# Fitting a nanobody to the helices of an S100 protein

A single phenylalanine is the only aromatic residue in an otherwise mixed site of greasy, polar and charged side chains. It belongs to our target, Protein S100 from perching birds (Passeriformes), and the site around it is almost entirely helical. The binder is a nanobody of 120 residues. All structures and binding effects here are inferred by computation, not observed in experiments.

Target sequence: MPTETERCIESLLAVFQRYAGREGSSVTLSKREFRAFMDTELAAFTKNQKDPGVVDRMMKKLDMNSDGQLDFQEFLNLIGGIAVACHDSLILKSPNP

Starting nanobody: QVQLVESGGGLVQPGGSLRLSCAASGFSLDDYSLSWVRQAPGEGFEWVSSINFFDIVTDGDSAKGRFTTSRDDAKNTLYLQMSNLQPEDTGVYYCATRERPGGRLLLSSWGQGTQVTVSS

Predicted complex (target, then binder):
């Protein structure tokens, strides 16, 4: 049986594939697919960003080869950045003696 | 070494707006988050917001709904746009970084701060 961590990895892959399969290449996310992912799967987080251009700038910073597509590695870089930001915010809200 | 210099503070009436700047040098934003922290007279430090390389912003309770955090990569500068300021927002506003990647101190390098005064 898969462990909880293995399930988390499988879920991330499944989400990526669900959005990447909508148009063009099924192994990368287009800008449209990435925006749909952000607005649907990370809606609360995206709402908190308040800058309407933030998704476009995230895409530009993640797209290492500048082809307008995100592969799975680039997608995971974003997920990692979000996870670290969330973890840091929990620490910063709790006073550090 | 990381250096941080805040500016843009001043005296403002309730309901007013200010834009604070924090000029960063000595590091690439790729490896750090930048944070705004404030201290009211006679109080401890309160975390206001943070932003990282991907423009991922996290807000403390005081920032939600009124303050917008952004950065300009070309200028390596962090901004805090404050609106609808109230007397309880009075204090010294600092920018600070997380210690370099791998460090255990969450906020280790601080600027000298900029004073914001909201008079009723």
């Amino acid at each position: 049986m898969p462990t909880e961590t293995e399930r988390c990895i499988e879920s991330l892959l499944a989400v990526f594939q669900r959005y990447a399969g909508r148009e063009g290449s099924s192994v990368t996310l287009s800008k449209r697919e990435f925006r749909a992912f952000m607005d649907t799967e990370l809606a609360a987080f995206t709402k908190n960003q308040k800058d309407p251009g933030v998704v476009d700038r995230m895409m530009k910073k993640l797209d290492m080869n500048s082809d307008g597509q995100l592969d799975f590695q680039e997608f995971l870089n974003l997920i990692g950045g979000i996870a670290v930001a969330c973890h840091d915010s929990l620490i910063l809200k709790s006073p550090n003696p | 070494q990381v250096q941080l210099v805040e500016s843009g503070g001043g005296l403002v009436q309730p309901g007013g707006s200010l834009r604070l700047s924090c000029a960063a040098s000595g590091f690439s934003l790729d490896d750090y988050s930048l944070s705004w922290v404030r201290q009211a007279p006679g109080e401890g430090f309160e975390w206001v917001s943070s932003i990282n390389f991907f423009d991922i912003v996290t807000d403390g309770d005081s920032a939600k709904g009124r303050f917008t955090t952004s950065r300009d990569d070309a200028k390596n500068t962090l901004y805090l746009q404050m609106s609808n300021l109230q007397p309880e927002d009075t204090g010294v506003y600092y920018c600070a970084t997380r210690e370099r990647p791998g460090g255990r101190l969450l906020l280790s390098s601080w600027g000298q701060g900029t004073q914001v005064t909201v008079s009723s």

Residues are numbered sequentially along each chain, without an antibody numbering scheme.

At the start, the binder's CDR2 loop sets F54 against the target's K61, L62, N77 and G81, and I56 against its F45 and I82. Between them, binder D55 forms salt bridges with target R57 and K61. The binder's CDR3 and framework W47 meet the target's helix from D88 to K93. Each step mutates the baseline, meaning the best design so far.

## Step 1: I56->S

The predicted binding outcome for I56->S in CDR2, compared with the baseline, is a large loss. Isoleucine rests against the target's F45 and I82, while the serine variant has no reliable pose. A small polar side chain probably leaves that hydrophobic surface uncovered. The baseline stands.

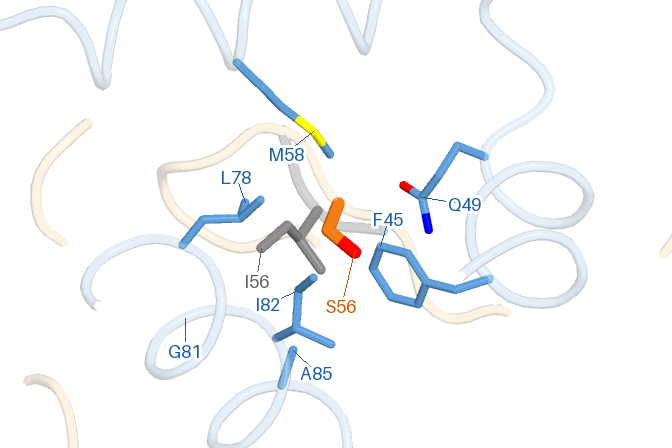
I56->S laid onto the earlier pose near target F45, M58 and I82, with the old side chain gray, the new one orange and target residues blue. Throughout, dashed lines are the polar contacts of just the one model drawn; the text follows the consensus of the predictions, so the two can differ.

## Step 2: S33->R, D55->V, D59->G, R98->S

Predicted affinity for the variant with S33->R, D55->V, D59->G and R98->S goes down. In the baseline, binder D55 pairs with target R57 and K61, and R98 in CDR3 pairs with target D88. The binder's S33 only grazes D88, and its D59 has no lasting contact. Losing those charge pairs may hurt, but the variant cannot be placed with confidence and no single mutation can be blamed. None is kept.

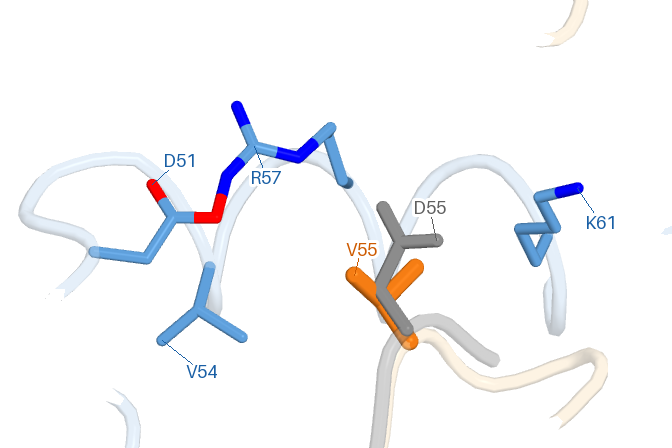
Binder D55->V beside target V54, R57 and K61.

## Step 3: I56->Y

With I56->Y, the complex is predicted to hold together more tightly than the baseline. Tyrosine keeps isoleucine's contacts with target F45 and I82, extends to Q49, M58 and A85, and hydrogen-bonds to the F45 backbone. Nearby, binder F54 picks up target M58 and I82.

The larger ring seems to fill this hydrophobic recess more completely, enough to outweigh binder K64 drawing close to the like-charged target K93. Y56 joins the baseline.

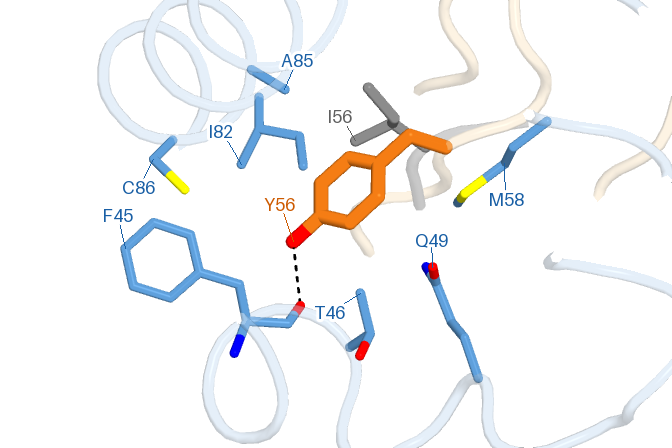
Binder I56->Y among target F45, Q49, M58, I82 and A85.

## Step 4: D55->P

D55->P is predicted to be roughly affinity-neutral. Proline gives up the salt bridges to target R57 and K61 and simply leans on R57. The rest of the loop adjusts: binder N52 hydrogen-bonds to the target's G81 backbone, F53 settles against target K61, and F54 trades target M58 and I82 for N77.

Those salt bridges appear replaceable, perhaps because exposed charges are already well satisfied by water. The baseline keeps D55.

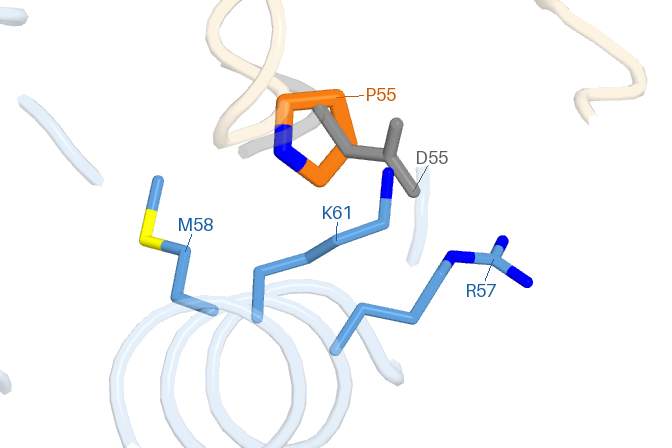
Binder D55->P next to target R57, M58 and K61.

## Step 5: F54->M, Y56->D

For F54->M with Y56->D, the computed outcome is a heavy loss against the baseline. Binder F54 lies among target M58, K61, L62, L78, G81 and I82, with Y56 filling the adjoining space by target F45. Without both rings, no dependable pose emerges. Burying aspartate among nonpolar residues should be costly, though its effect cannot be separated from methionine's. Both are dropped.

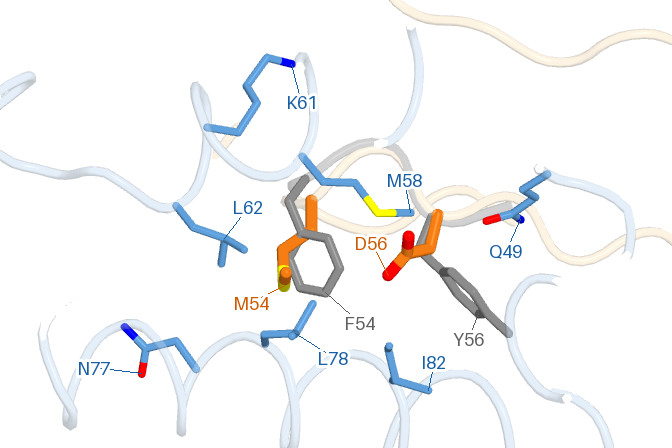
F54->M and Y56->D laid onto the earlier pose, near target M58, L62, L78 and I82.

## Step 6: S35->T, N52->G, D55->N, Y56->F

Predicted affinity falls sharply when S35->T, N52->G, D55->N and Y56->F come together. Binder S35 and N52 only brush target L92 and G81, respectively. Asparagine removes the charge that D55 offers target R57 and K61, and phenylalanine lacks the hydroxyl of Y56.

Each mutation looks modest, yet the pose becomes uncertain. Glycine may loosen CDR2, but the contacts do not settle the cause, and this is no verdict on phenylalanine alone. The baseline is unchanged.

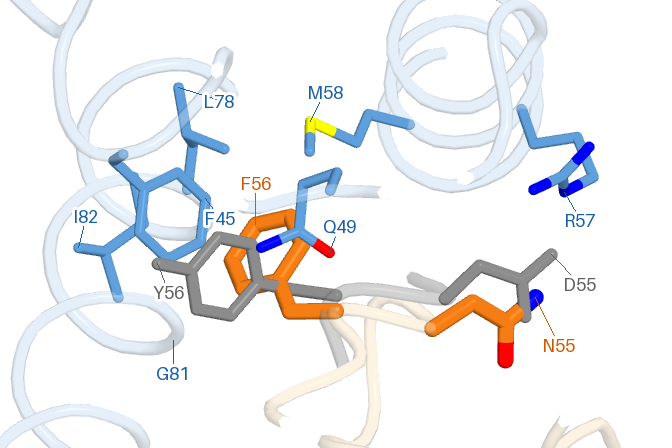
Binder Y56->F and D55->N near target F45, R57, M58 and I82.

## Step 7: Y56->G

The Y56->G variant is expected to bind far less tightly than the baseline. Glycine removes the whole side chain that touches target F45, Q49, M58, I82 and A85, and the model finds no convincing arrangement. An empty recess and a floppier loop are both plausible costs. Tyrosine stays.

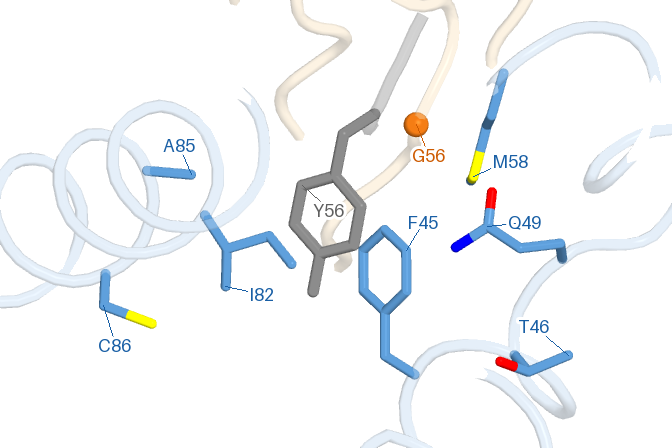
Binder Y56->G beside target F45, Q49, M58, I82 and A85.

## Step 8: F53->W, D55->S

Together, F53->W and D55->S make an affinity-enhancing change in the predictions. Binder F53 only skims target K61 and L62, whereas tryptophan lies against both and makes a backbone hydrogen bond to K61. Serine gives up the salt bridges and lightly touches target F45, V54 and M58.

Elsewhere, binder D30 gains a backbone hydrogen bond to target K61, and R100 forms a salt bridge with target D88. Binder L105 takes over from L106 against D88, while Y56 loses target M58. The broader ring plausibly helps by covering leucine and the lysine's hydrocarbon stem, but neither mutation is tested alone. Both enter the baseline.

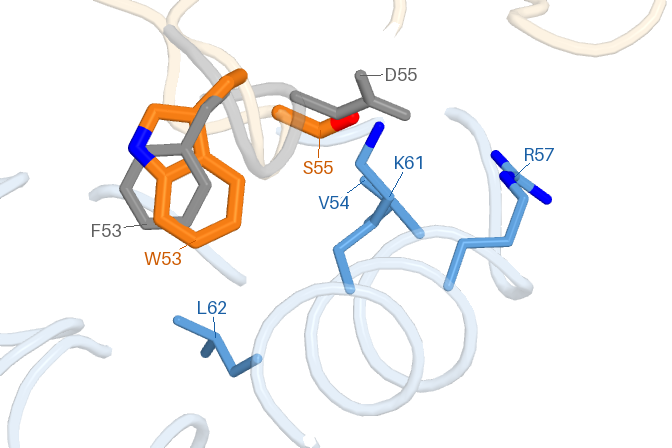
Binder D55->S and F53->W near target V54, R57, K61 and L62.

## Step 9: Y56->R

The modelled outcome for Y56->R is a large loss relative to the new baseline. Tyrosine sits against target F45, I82 and A85, and with arginine there is no trustworthy pose. Size alone seems insufficient here: arginine is long, but it brings a charge into a largely nonpolar space. It is not kept.

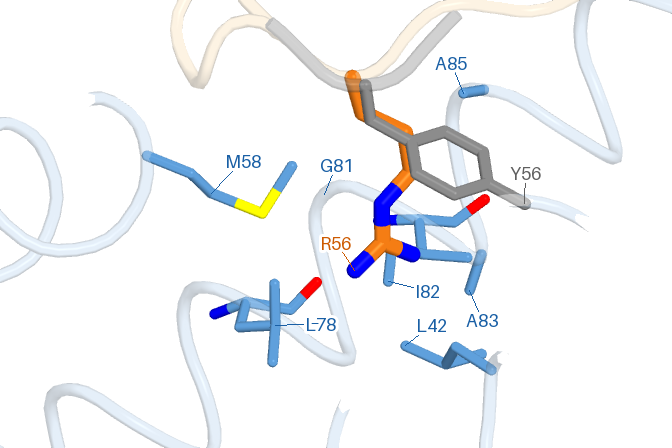
Y56->R laid onto the earlier pose, among target M58, L78, I82 and A85.

## Step 10: S35->I

Predicted affinity for S35->I in CDR1 stays about the same. Isoleucine turns serine's faint touch on target L92 into a proper hydrophobic contact. Meanwhile, binder T58 loses target S89, and binder R98 no longer presses against target D88. The local gain may be cancelled by these losses, and the baseline retains S35.

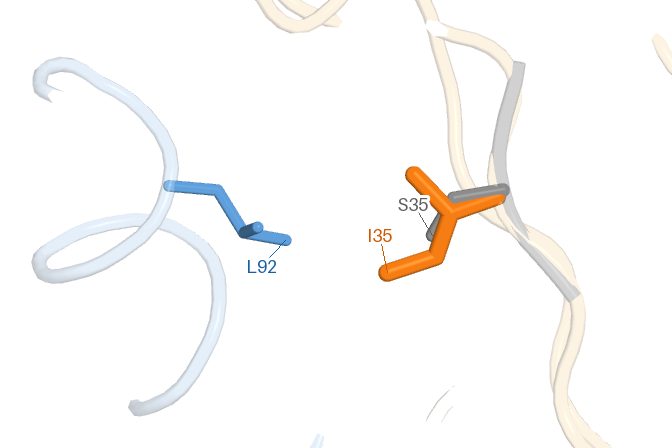
Binder S35->I beside target L92.

## Step 11: S35->F, F54->V

Carrying S35->F and F54->V, the nanobody is predicted to bind less tightly than the baseline. The new ring at 35 reaches target L92. Valine at binder position 54 touches target N77, L78 and G81 but lacks phenylalanine's contacts with M58, L62 and I82.

Binder W53 shifts from lying against target K61 and L62 toward N77 and G81. Despite new hydrogen bonds from W53 and binder N52, the loop seems to cover the hydrophobic patch less well, though the bulk added at 35 could also contribute. Neither mutation is kept.

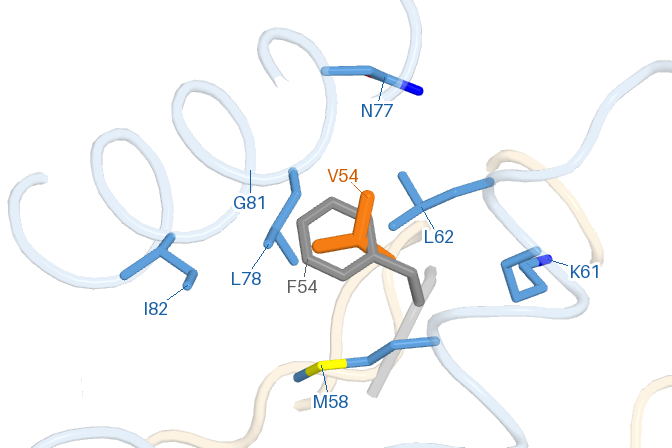
Binder F54->V among target M58, L62, N77, L78, G81 and I82.

## Step 12: F54->N, S55->A, V57->T, L107->I

The combination of F54->N, S55->A, V57->T and L107->I is computed to be strongly affinity-reducing. In the baseline, binder F54 fills the space by target M58, L62 and I82, while S55 makes only glancing contact. The binder's V57 rests on target F45, and its L107 on target L92.

The variant has no well-defined pose. Putting polar groups at 54 and 57, where the target offers hydrophobic surface, is a likely cause, though an unproven one. The baseline holds.

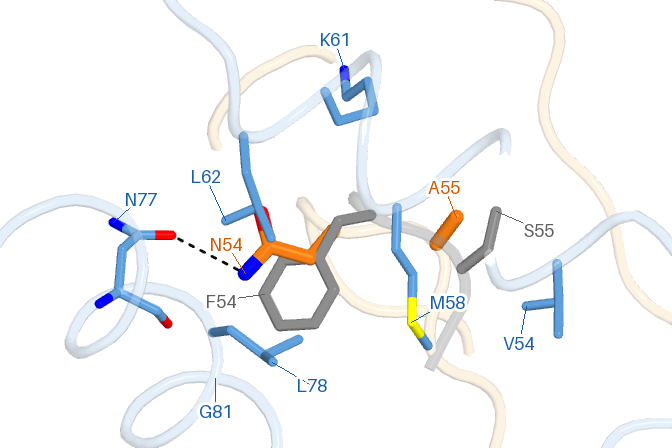
Binder F54->N and S55->A near target V54, M58, K61, L62 and L78.

## Step 13: Y56->N

Against the baseline, Y56->N comes out as a large predicted loss. Asparagine can form hydrogen bonds, but it cannot match tyrosine's flat surface against target F45, I82 and A85, and the pose is again unresolved. Along with serine, glycine and arginine, it suggests that this position needs hydrophobic bulk. Y56 remains.

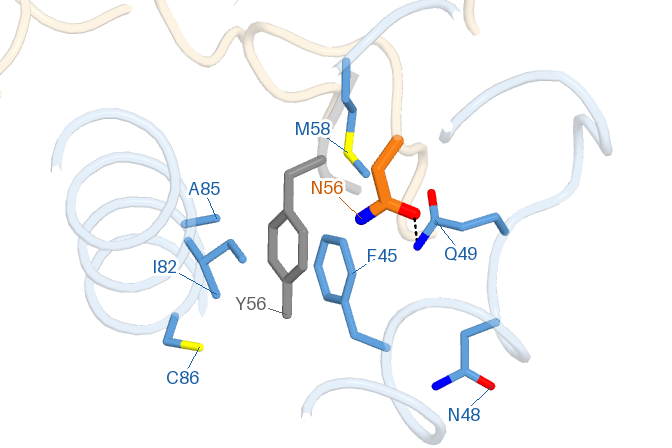
Binder Y56->N near target F45, Q49, M58, I82 and A85.

## Step 14: L34->M, S55->E, R98->L, R100->Y

Predicted affinity for the variant with L34->M, S55->E, R98->L and R100->Y goes up. Where serine hardly engaged the target, glutamate lies along target R57 and restores salt bridges to R57 and K61. Binder position 34 makes no steady contact before or after.

In CDR3, both arginines give up their salt bridges to target D88. Binder L98 meets target L92 instead, and Y100 lies against D88 and hydrogen-bonds to it. Binder F54 regains target K61 and Y56 regains target M58, while D30 loses its backbone hydrogen bond.

The set seems to match both the basic edge of the site and the hydrophobic surface at L92, but the credit cannot be divided. All four mutations enter the baseline.

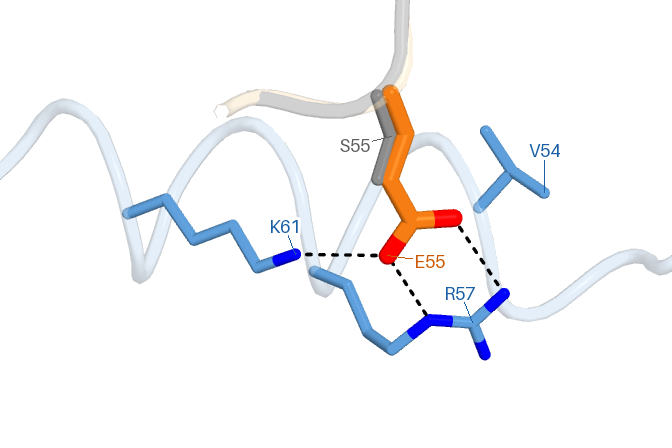
Binder S55->E beside target V54, R57 and K61.

## Step 15: F54->S, Y100->R

With F54->S and Y100->R, the modelled complex is weaker than the baseline. Serine only brushes target M58, K61 and L78, leaving behind the ring's contacts with L62, G81 and I82. Binder Y56 also slips off target M58.

Arginine at 100 replaces tyrosine's hydrogen bond and close fit to target D88 with a salt bridge. That does not rescue the variant, and the vacated hydrophobic space is the likelier culprit, although the two effects are mixed. Both mutations are discarded.

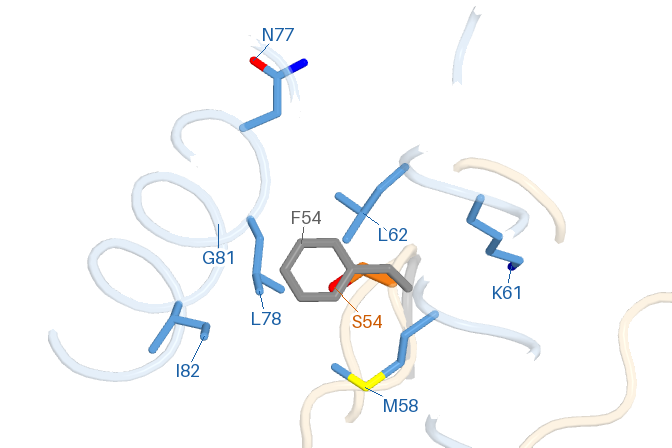
Binder F54->S among target M58, K61, L62, L78, G81 and I82.

## Step 16: S28->T, W53->E, Y56->I, V57->I

As a set, S28->T, W53->E, Y56->I and V57->I are predicted to reduce affinity greatly. Binder position 28 stays clear of the target. Glutamate at 53 still touches target K61 but loses L62, M64 and the backbone hydrogen bond. Isoleucine at 56 keeps target F45, I82 and A85 but misses M58, and the one at 57 moves from target F45 to Q49.

Target K61 gains salt bridges with binder D30 and D31 and loses the one with E55, while binder F54 loses target I82. The new charge pairs apparently cannot make up for thinner hydrophobic coverage. The baseline stays.

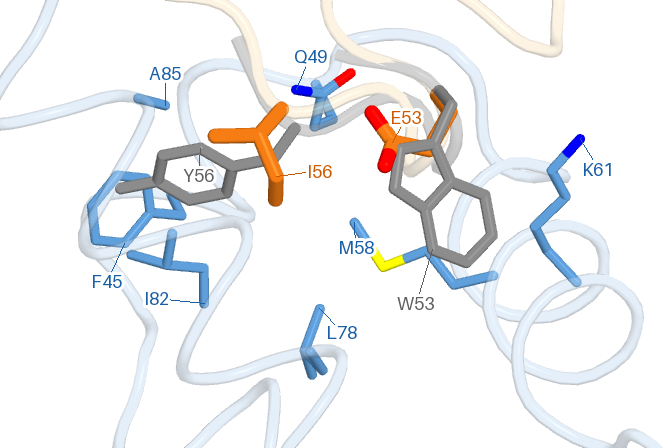
Binder Y56->I and W53->E near target F45, M58, K61, I82 and A85.

## The best design

The best design comes from step 14. It differs from the start by L34->M, F53->W, D55->E, I56->Y, R98->L and R100->Y. Its predicted binding is far better than the start's, and its interface is modelled with confidence.

Final nanobody: QVQLVESGGGLVQPGGSLRLSCAASGFSLDDYSMSWVRQAPGEGFEWVSSINWFEYVTDGDSAKGRFTTSRDDAKNTLYLQMSNLQPEDTGVYYCATLEYPGGRLLLSSWGQGTQVTVSS

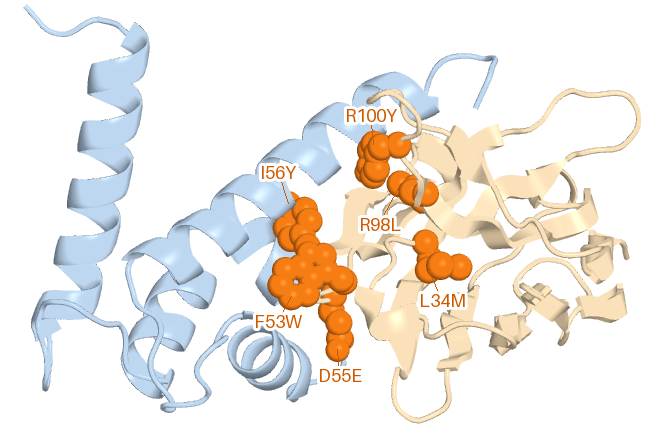
The final complex, with the target pale blue, the binder pale orange and side chains that differ from the start shown as orange spheres.

## What this target wants

The predictions favor a CDR2 rich in aromatic rings. The clearest preference is for tyrosine at binder position 56, against target F45, M58, I82 and A85. Isoleucine serves less well, and serine, glycine, asparagine and arginine each bring a large predicted loss. Phenylalanine at 54 covers the neighboring surface around target L62, L78 and G81. Every variant replacing it fares worse, though always with other mutations present. Tryptophan at 53, also never tested alone, extends the cover to target K61, L62 and M64.

Binder position 55 is more forgiving. Glutamate complements target R57 and K61, but proline and serine also appear in designs that hold up. Along the target's D88 to K93 helix, the favored design sets W47, L98, L105 and L107 against target L92, with Y100 offering a hydrogen bond to target D88. Enlarging binder position 35 shows no clear benefit.

Above all, the predictions argue against small, strongly polar or charged side chains at binder positions 54 and 56, and against giving up hydrophobic coverage to gain salt bridges.